# Fitting a nanobody to an acidic cupredoxin-like surface

Carboxylates are awkward to bind: they are well hydrated, and covering them usually calls for replacement polar partners. This site, on an EfeO-type cupredoxin-like domain-containing protein from Hydrogenophaga, set several beside hydrophobic side chains and exposed backbone. The binder was a 122-residue nanobody. Every structure and binding effect described here was computed, not measured.

Target sequence: MGSALGLAQADGMPTYRLTAREGRFEPAELVVPKGLKFRLEITNAGPDPVEFESLELRKEKVLAPGVTSSLVFRPLDAGRYRFFDDFHQTTGQGAIVAR

Starting binder: DVQLVESGGGSVQAGGSLRLSCAASGRTSSIRINAWFRQAPGKEREFVVAIISRSGDTSYADSVKGRFTISVDNAKDTVYLQMNSLKPEDTAVYYCAAKLRGRQSPTKRRYWGLGTQVTVSS

Backbone model:
């Protein structure tokens, strides 16, 4: 594996992790390298349902309490791509920052 | 813009099965997420299951995994909850819910049914 590709899984795809807890995402800003396909693993560590949703990236995933699921993203141009938790819209805001 | 009516509740002995239905009317083609919640006497409403209508992506609460199954019949605008191996702790009013896609933001619209009672006796 090349050192420039970050944390790779068995399939060679870099994987980044996001946790929903107490109506918030951790981290709220997730930095990924621009121009590389990646996987996002999302864990709902709280007692309420969570929905990861990004209108800009047209991605969505529903997660019951305690569930971990993943999404795969195409290579992104440099920029900031917002996401939110549809069940906790006020507090559950975040962004993927590609750079 | 959507109305939801649950049916199929009732009383059963532990180990039994029930199938709940949630009939939707109105702007049903705009429904993005269907869900079931439940509320037992003296408790807060809790999440049971949700399904994203287009993808079929589902997520179940741990307490019902393997026993409950959600499904959607888009031709009938009806959502089902098949409940097998029922336990007394499943006793609750069950509410169906829908979240719609709007012209501006799909996340701003949530609708609830009036609920249907499920009682499971030991």
């Amino acid at each position: 594996m090349g050192s420039a590709l970050g944390l790779a899984q068995a399939d060679g795809m870099p994987t980044y992790r996001l946790t929903a807890r107490e109506g918030r995402f951790e981290p709220a800003e997730l930095v990924v390298p621009k121009g590389l396909k990646f996987r996002l693993e999302i864990t709902n560590a709280g007692p309420d349902p969570v929905e990861f949703e990004s209108l800009e990236l047209r991605k969505e995933k529903v997660l019951a309490p305690g569930v971990t699921s993943s999404l795969v993203f195409r290579p992104l141009d440099a920029g900031r791509y917002r996401f939110f938790d549809d069940f906790h819209q006020t507090t559950g805001q975040g962004a993927i920052v590609a750079r | 813009d959507v109305q939801l009516v649950e049916s199929g509740g009732g009383s059963v002995q532990a180990g039994g099965s029930l199938r709940l239905s949630c009939a939707a009317s109105g702007r049903t083609s705009s429904i993005r997420i269907n869900a079931w919640f439940r509320q037992a006497p003296g408790k807060e409403r809790e999440f049971v299951v949700a399904i994203i209508s287009r993808s079929g992506d589902t997520s179940y609460a741990d307490s019902v995994k393997g026993r409950f199954t959600i499904s959607v019949d888009n031709a009938k605008d009806t959502v089902y909850l098949q409940m097998n191996s029922l336990k007394p702790e499943d006793t609750a009013v069950y509410y169906c819910a829908a979240k719609l896609r709007g012209r501006q933001s799909p996340t701003k619209r949530r609708y609830w049914g009036l609920g249907t009672q499920v009682t499971v006796s030991s």

Numbering runs sequentially along each chain, without an antibody scheme. All mutations were in the binder, each made on the baseline, the best design up to that point.

## Variant 1

The variant combining Arg32→Glu in CDR1 with Ala50→Gly and Asp57→Arg in CDR2 was predicted to engage the target far less strongly than the baseline. No reliable pose emerged. Arg32 had formed salt bridges with target Glu51, Glu53, Glu60 and Asp86, and Asp57 with target Lys61. Both charge reversals plausibly introduced repulsion, but their effects could not be separated from glycine's.

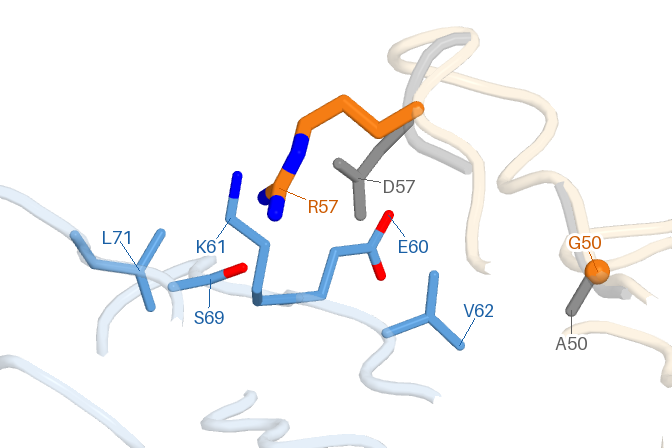
Asp57→Arg and Ala50→Gly laid onto the earlier pose near target Glu60, Lys61 and Val62, with old side chains gray, new ones orange and target residues blue. Only one of the repeated predictions is pictured each time, with dashes for its possible hydrogen bonds; some don't hold up in repeat predictions, and the text doesn't count them.

## Variant 2

For Arg32→Glu alone, the predicted advantage went to the baseline. Arginine's salt bridges gave way to a carboxylate near target Glu60 and Asp86. Repulsion probably outweighed a new salt bridge between binder Lys99 and target Glu51.

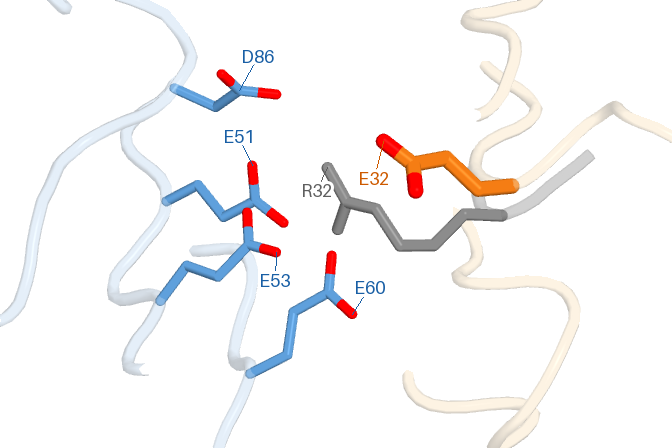
Arg32→Glu with target Glu51, Glu53, Glu60 and Asp86.

## Variant 3

When Ile33→Phe was modeled in CDR1, the complex was destabilized. Isoleucine had packed against target Glu51; the ring met target Phe87 instead, while binder Lys108 reached target Gln89. The aromatic contact apparently did not repay the lost packing.

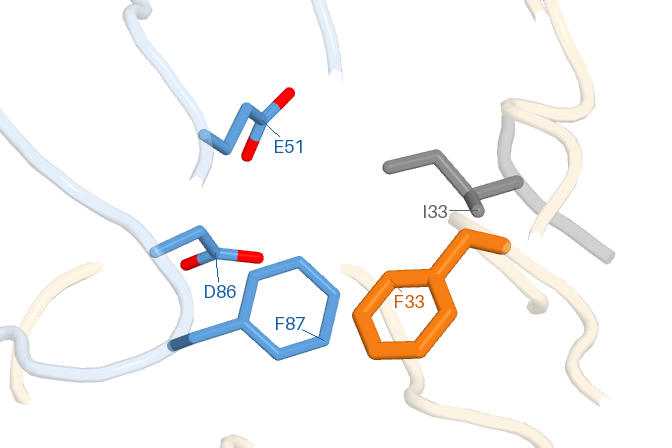
Ile33→Phe with target Glu51, Asp86 and Phe87.

## Variant 4

The computed binding call for Ser59→Leu in CDR2 was much weaker than the baseline. Serine had nestled against target Val62, Leu63 and Ala64, hydrogen-bonding to the Ala64 backbone. Leucine, bulkier and without a hydroxyl, gave no dependable pose and perhaps did not fit.

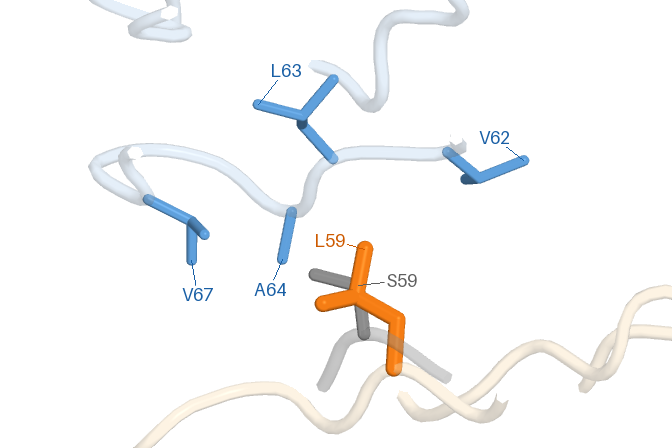
Ser59→Leu with target Val62, Leu63, Ala64 and Val67.

## Variant 5

Ala50→Asn was a large predicted loss for binding. Alanine had only grazed target Val62, yet its replacement left the complex without a credible pose. So light a contact explained little, though room for a polar amide may have been lacking.

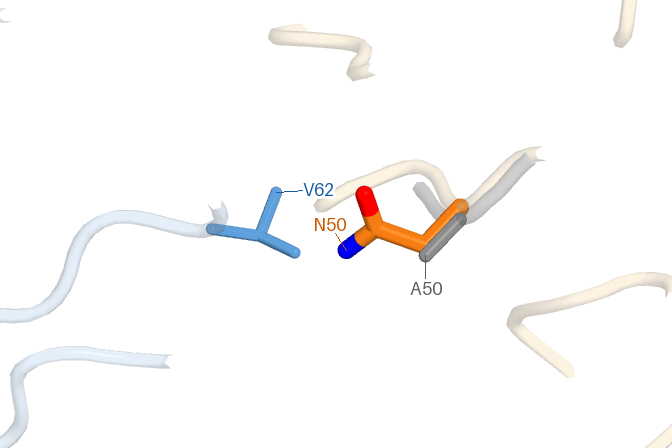
Ala50→Asn laid onto the earlier pose near target Val62.

## Variant 6

Following Ser59→Asp, the binder was expected to bind far less tightly. No trustworthy pose was found. A carboxylate would probably be costly to dehydrate in serine's place against target Val62, Leu63 and Ala64.

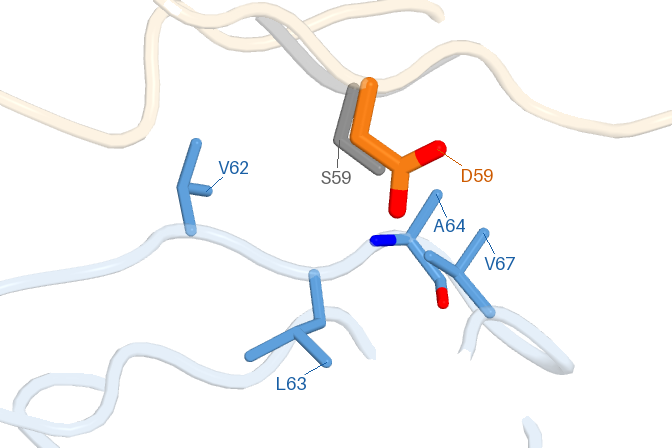
Ser59→Asp laid onto the earlier pose near target Val62, Leu63, Ala64 and Val67.

## Variant 7

The Arg32→His variant was predicted to engage the target more strongly, and became the baseline. In place of arginine's salt bridges, histidine hydrogen-bonded to target Glu51 and Glu53 and packed on Glu51. Binder Ile33 also gained contact with target Phe87, and binder Ile52 with Glu51. The compact ring seemingly satisfied the acids while letting its neighbors settle closer.

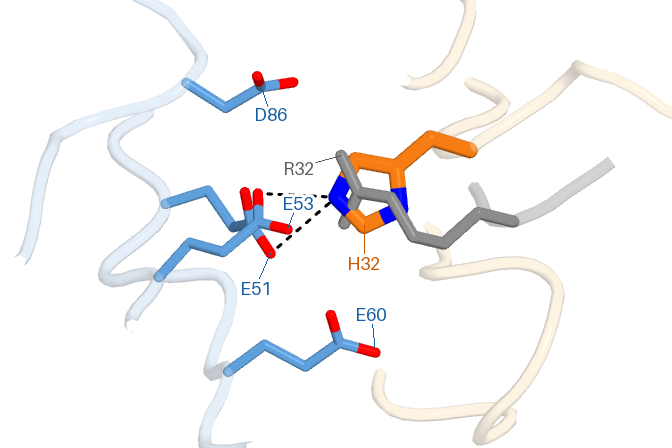
Arg32→His with target Glu51, Glu53, Glu60 and Asp86.

## Variant 8

With Ser59→Asp on the His32 baseline, the baseline held a large predicted advantage. Aspartate kept serine's packing and the hydrogen bond to target Ala64, and also touched target Val67. These contacts did not explain the loss; burying a charge might.

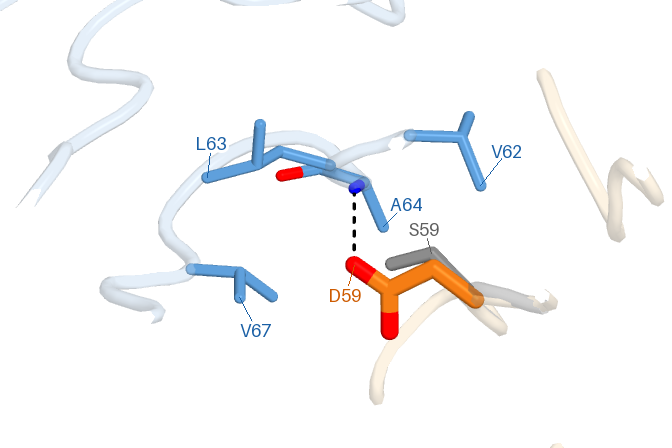
Ser59→Asp with target Val62, Leu63, Ala64 and Val67.

## Variant 9

When Lys99→His was modeled in CDR3, the complex was essentially unaffected, and lysine was kept. Histidine preserved the packing and backbone hydrogen bond at target Asp86 but lost contact with target Phe87. A new hydrogen bond from binder Arg109 to target Gln89 may have compensated.

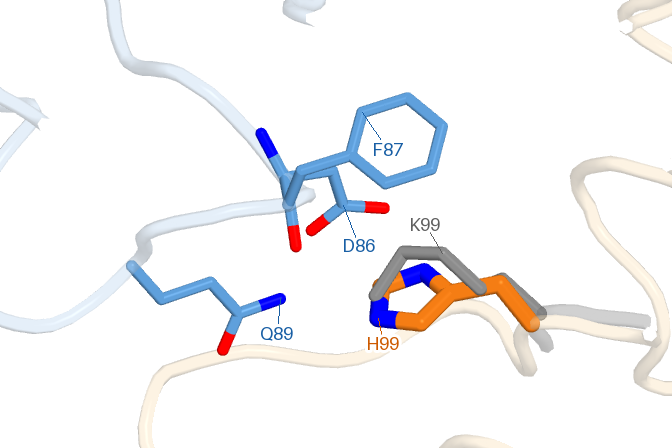
Lys99→His with target Asp86, Phe87 and Gln89.

## Variant 10

The computed binding call for Lys99→Arg was an improvement, and the mutation was carried forward. Arginine retained the backbone hydrogen bond to target Asp86 and the packing on Phe87, and added a salt bridge to Asp86 that lysine lacked in this baseline. Its broad guanidinium group probably served both residues better, although binder His32 stopped packing on target Glu51.

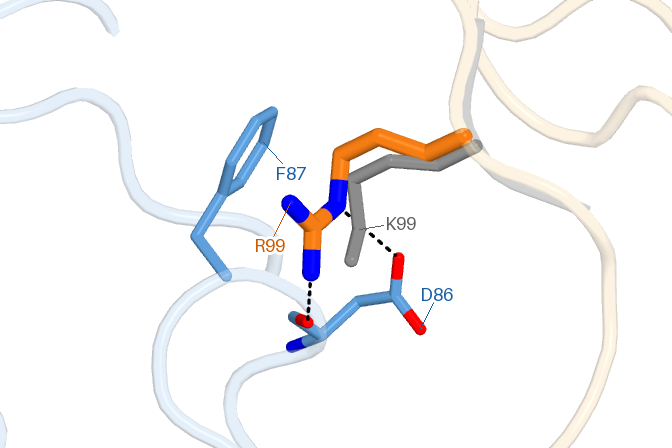
Lys99→Arg with target Asp86 and Phe87.

## Variant 11

Ser59→Ala was a large predicted loss for binding. Alanine still packed on target Val62, Leu63 and Ala64, but the hydrogen bond vanished and the pose shifted. Despite new contacts elsewhere, binder His32 lost its bonds to target Glu51 and Glu53, and Ile33 left Glu51. The hydroxyl appeared to hold the wider interface in register.

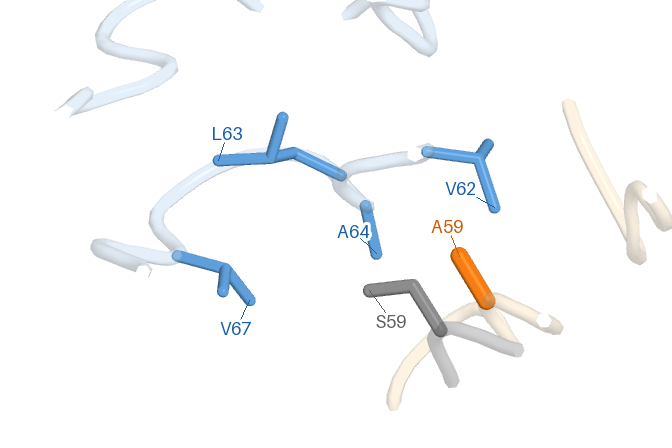
Ser59→Ala with target Val62, Leu63, Ala64 and Val67.

## Variant 12

Following Ala50→Pro and Thr58→Val in CDR2 plus Arg103→Phe in CDR3, much looser binding was expected. Proline gained packing on target Pro49, Val62 and Phe87, while valine, like threonine, only brushed Val62. Position 103 traded packing on target Phe84 for a glancing contact with Leu55. The binder's His32, Ile33 and Phe37 lost contacts with target Glu53, Glu51 and Pro49, respectively. No single mutation could be blamed.

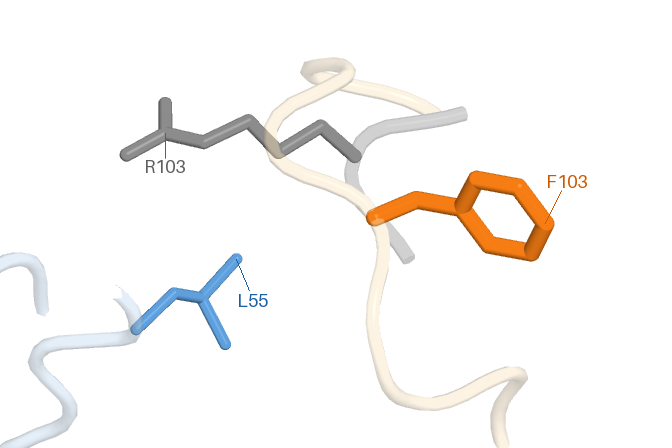
Arg103→Phe near target Leu55, with the old binder laid onto the new pose.

## Variant 13

The Ser59→Asp variant of the His32/Arg99 baseline was predicted to engage the target far less strongly. The hydrogen bond to target Ala64 survived, but packing on Val62 was lost and the pose moved. That bond was evidently insufficient when the residue was charged.

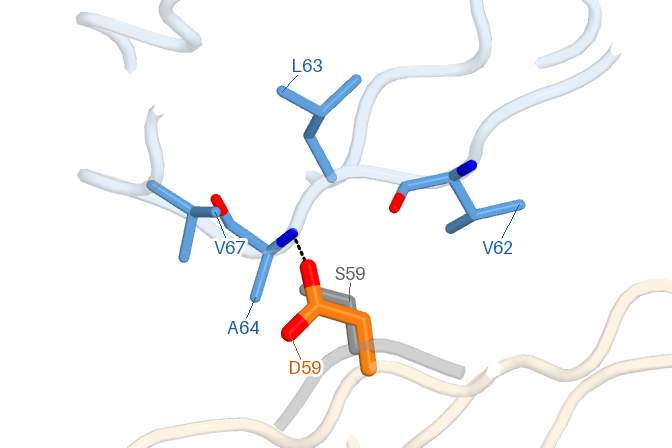
Ser59→Asp with target Val62, Leu63, Ala64 and Val67.

## Variant 14

For Asp57→Glu with the CDR3 mutations Arg101→Met and Gln104→Asn, predicted binding heavily favored the baseline. Glutamate kept the salt bridge to target Lys61 but replaced the backbone hydrogen bond to Val62 with packing. Position 101 remained without a stable contact, and Asn104 only skimmed target Leu55. The pose shifted: binder Arg99 gained a salt bridge to target Glu53, while His32 lost its hydrogen bonds. The longer acid may have contributed, but was not tested alone.

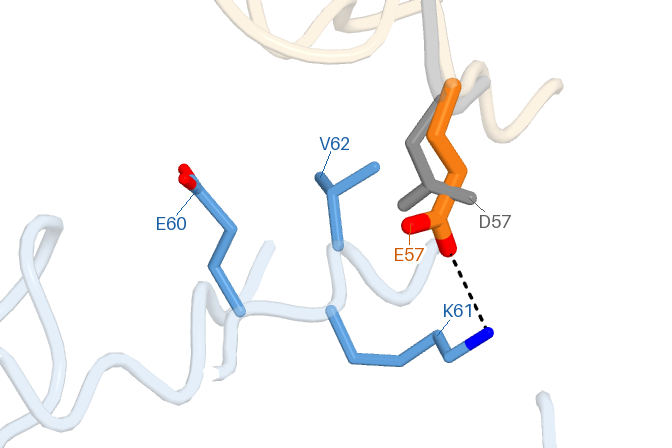
Asp57→Glu with target Glu60, Lys61 and Val62.

## Variant 15

When Ser53→Arg in CDR2 was modeled with Arg109→Lys and Arg110→Gln in CDR3, the complex was stabilized, and all three were carried forward. Position 53 had no lasting contact before or after, Lys109 preserved the salt bridge to target Asp86, and Gln110 gained a faint contact with target Phe87. These small differences neither explained the gain nor singled out a mutation.

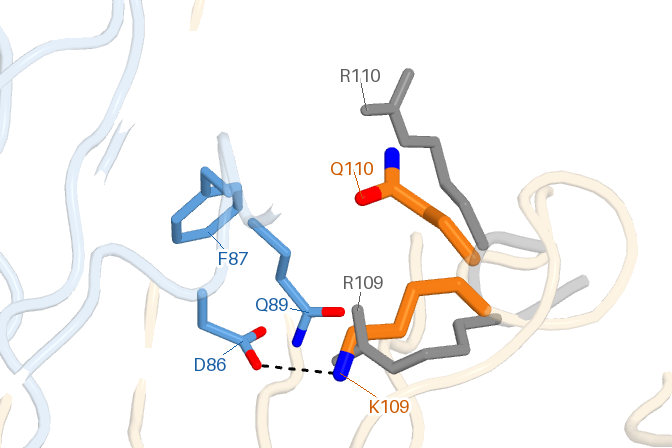
Arg109→Lys and Arg110→Gln with target Asp86, Phe87 and Gln89.

## Variant 16

The computed binding call for Gly102→Leu in CDR3 was about unchanged, and glycine stayed. Glycine had lightly touched target Gln89, and leucine found no consistent partner, suggesting that this position contributed little.

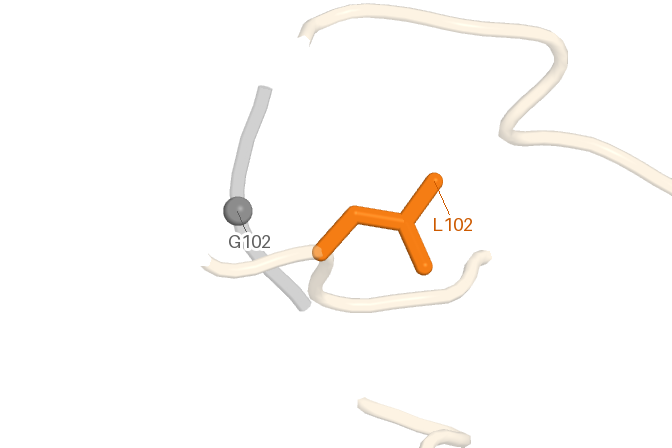
Gly102→Leu, with no target residue close enough to be drawn.

## Variant 17

Together, Arg54→Trp, Asp57→Asn and Ser59→Asn in CDR2 were a large predicted loss for binding. No convincing pose remained. The mutations removed the charges that had paired with target Glu60 and Lys61, along with the serine beside Ala64; any of these could have mattered.

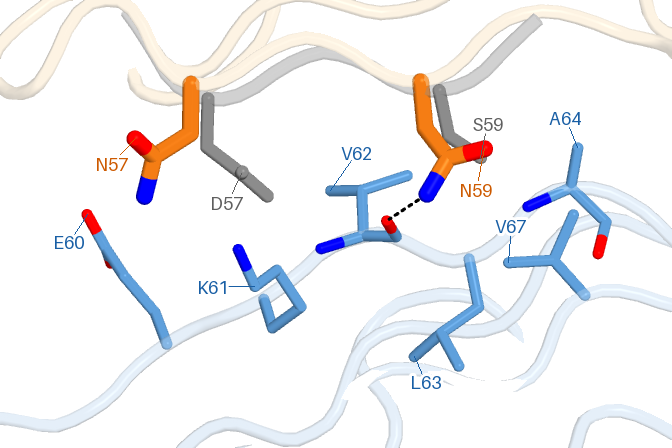
Ser59→Asn and Asp57→Asn with target Glu60, Lys61, Val62, Leu63, Ala64 and Val67.

## What the target wanted from a binder

The best design was variant 15, carrying Arg32→His, Ser53→Arg, Lys99→Arg, Arg109→Lys and Arg110→Gln. Its predicted binding was far better than the starting binder's, and its interface was modeled with confidence.

Final binder: DVQLVESGGGSVQAGGSLRLSCAASGRTSSIHINAWFRQAPGKEREFVVAIIRRSGDTSYADSVKGRFTISVDNAKDTVYLQMNSLKPEDTAVYYCAARLRGRQSPTKKQYWGLGTQVTVSS

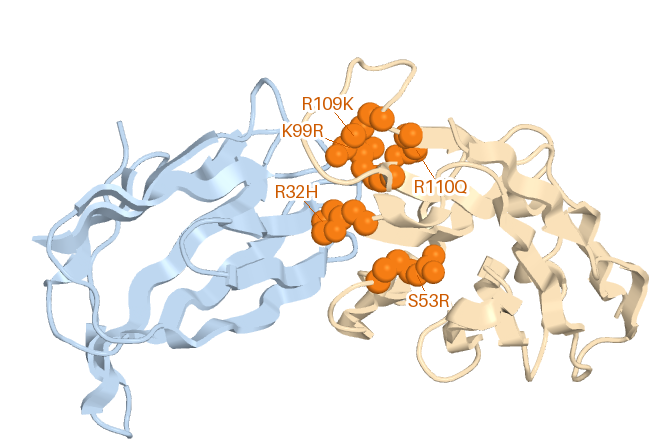
The final complex, target pale blue and binder pale orange, with side chains that differ from the start as orange spheres.

At the acidic patch, the predictions favored a compact hydrogen-bonding histidine at binder position 32, facing target Glu51 and Glu53, and arginine at 99, spanning Asp86 and Phe87. Binder Lys109 and Arg54 supplied further salt bridges to Asp86 and Glu60.

Along target residues 61 to 64, they favored small, neutral Ser59 with its hydroxyl. Asp57 paired with Lys61 and the Val62 backbone, though it was only ever changed in combination. Packing came from binder Ile33 against Glu51 and Phe87, Ile52 against Glu51 and residues 60 to 62, and framework Phe37 and Phe47 around Pro49.

The predictions disfavored an acid at 32, phenylalanine at 33, asparagine in place of the small Ala50, and every replacement tried for Ser59. Extra contacts did not rescue variants that pulled His32 and Ile33 away from their partners.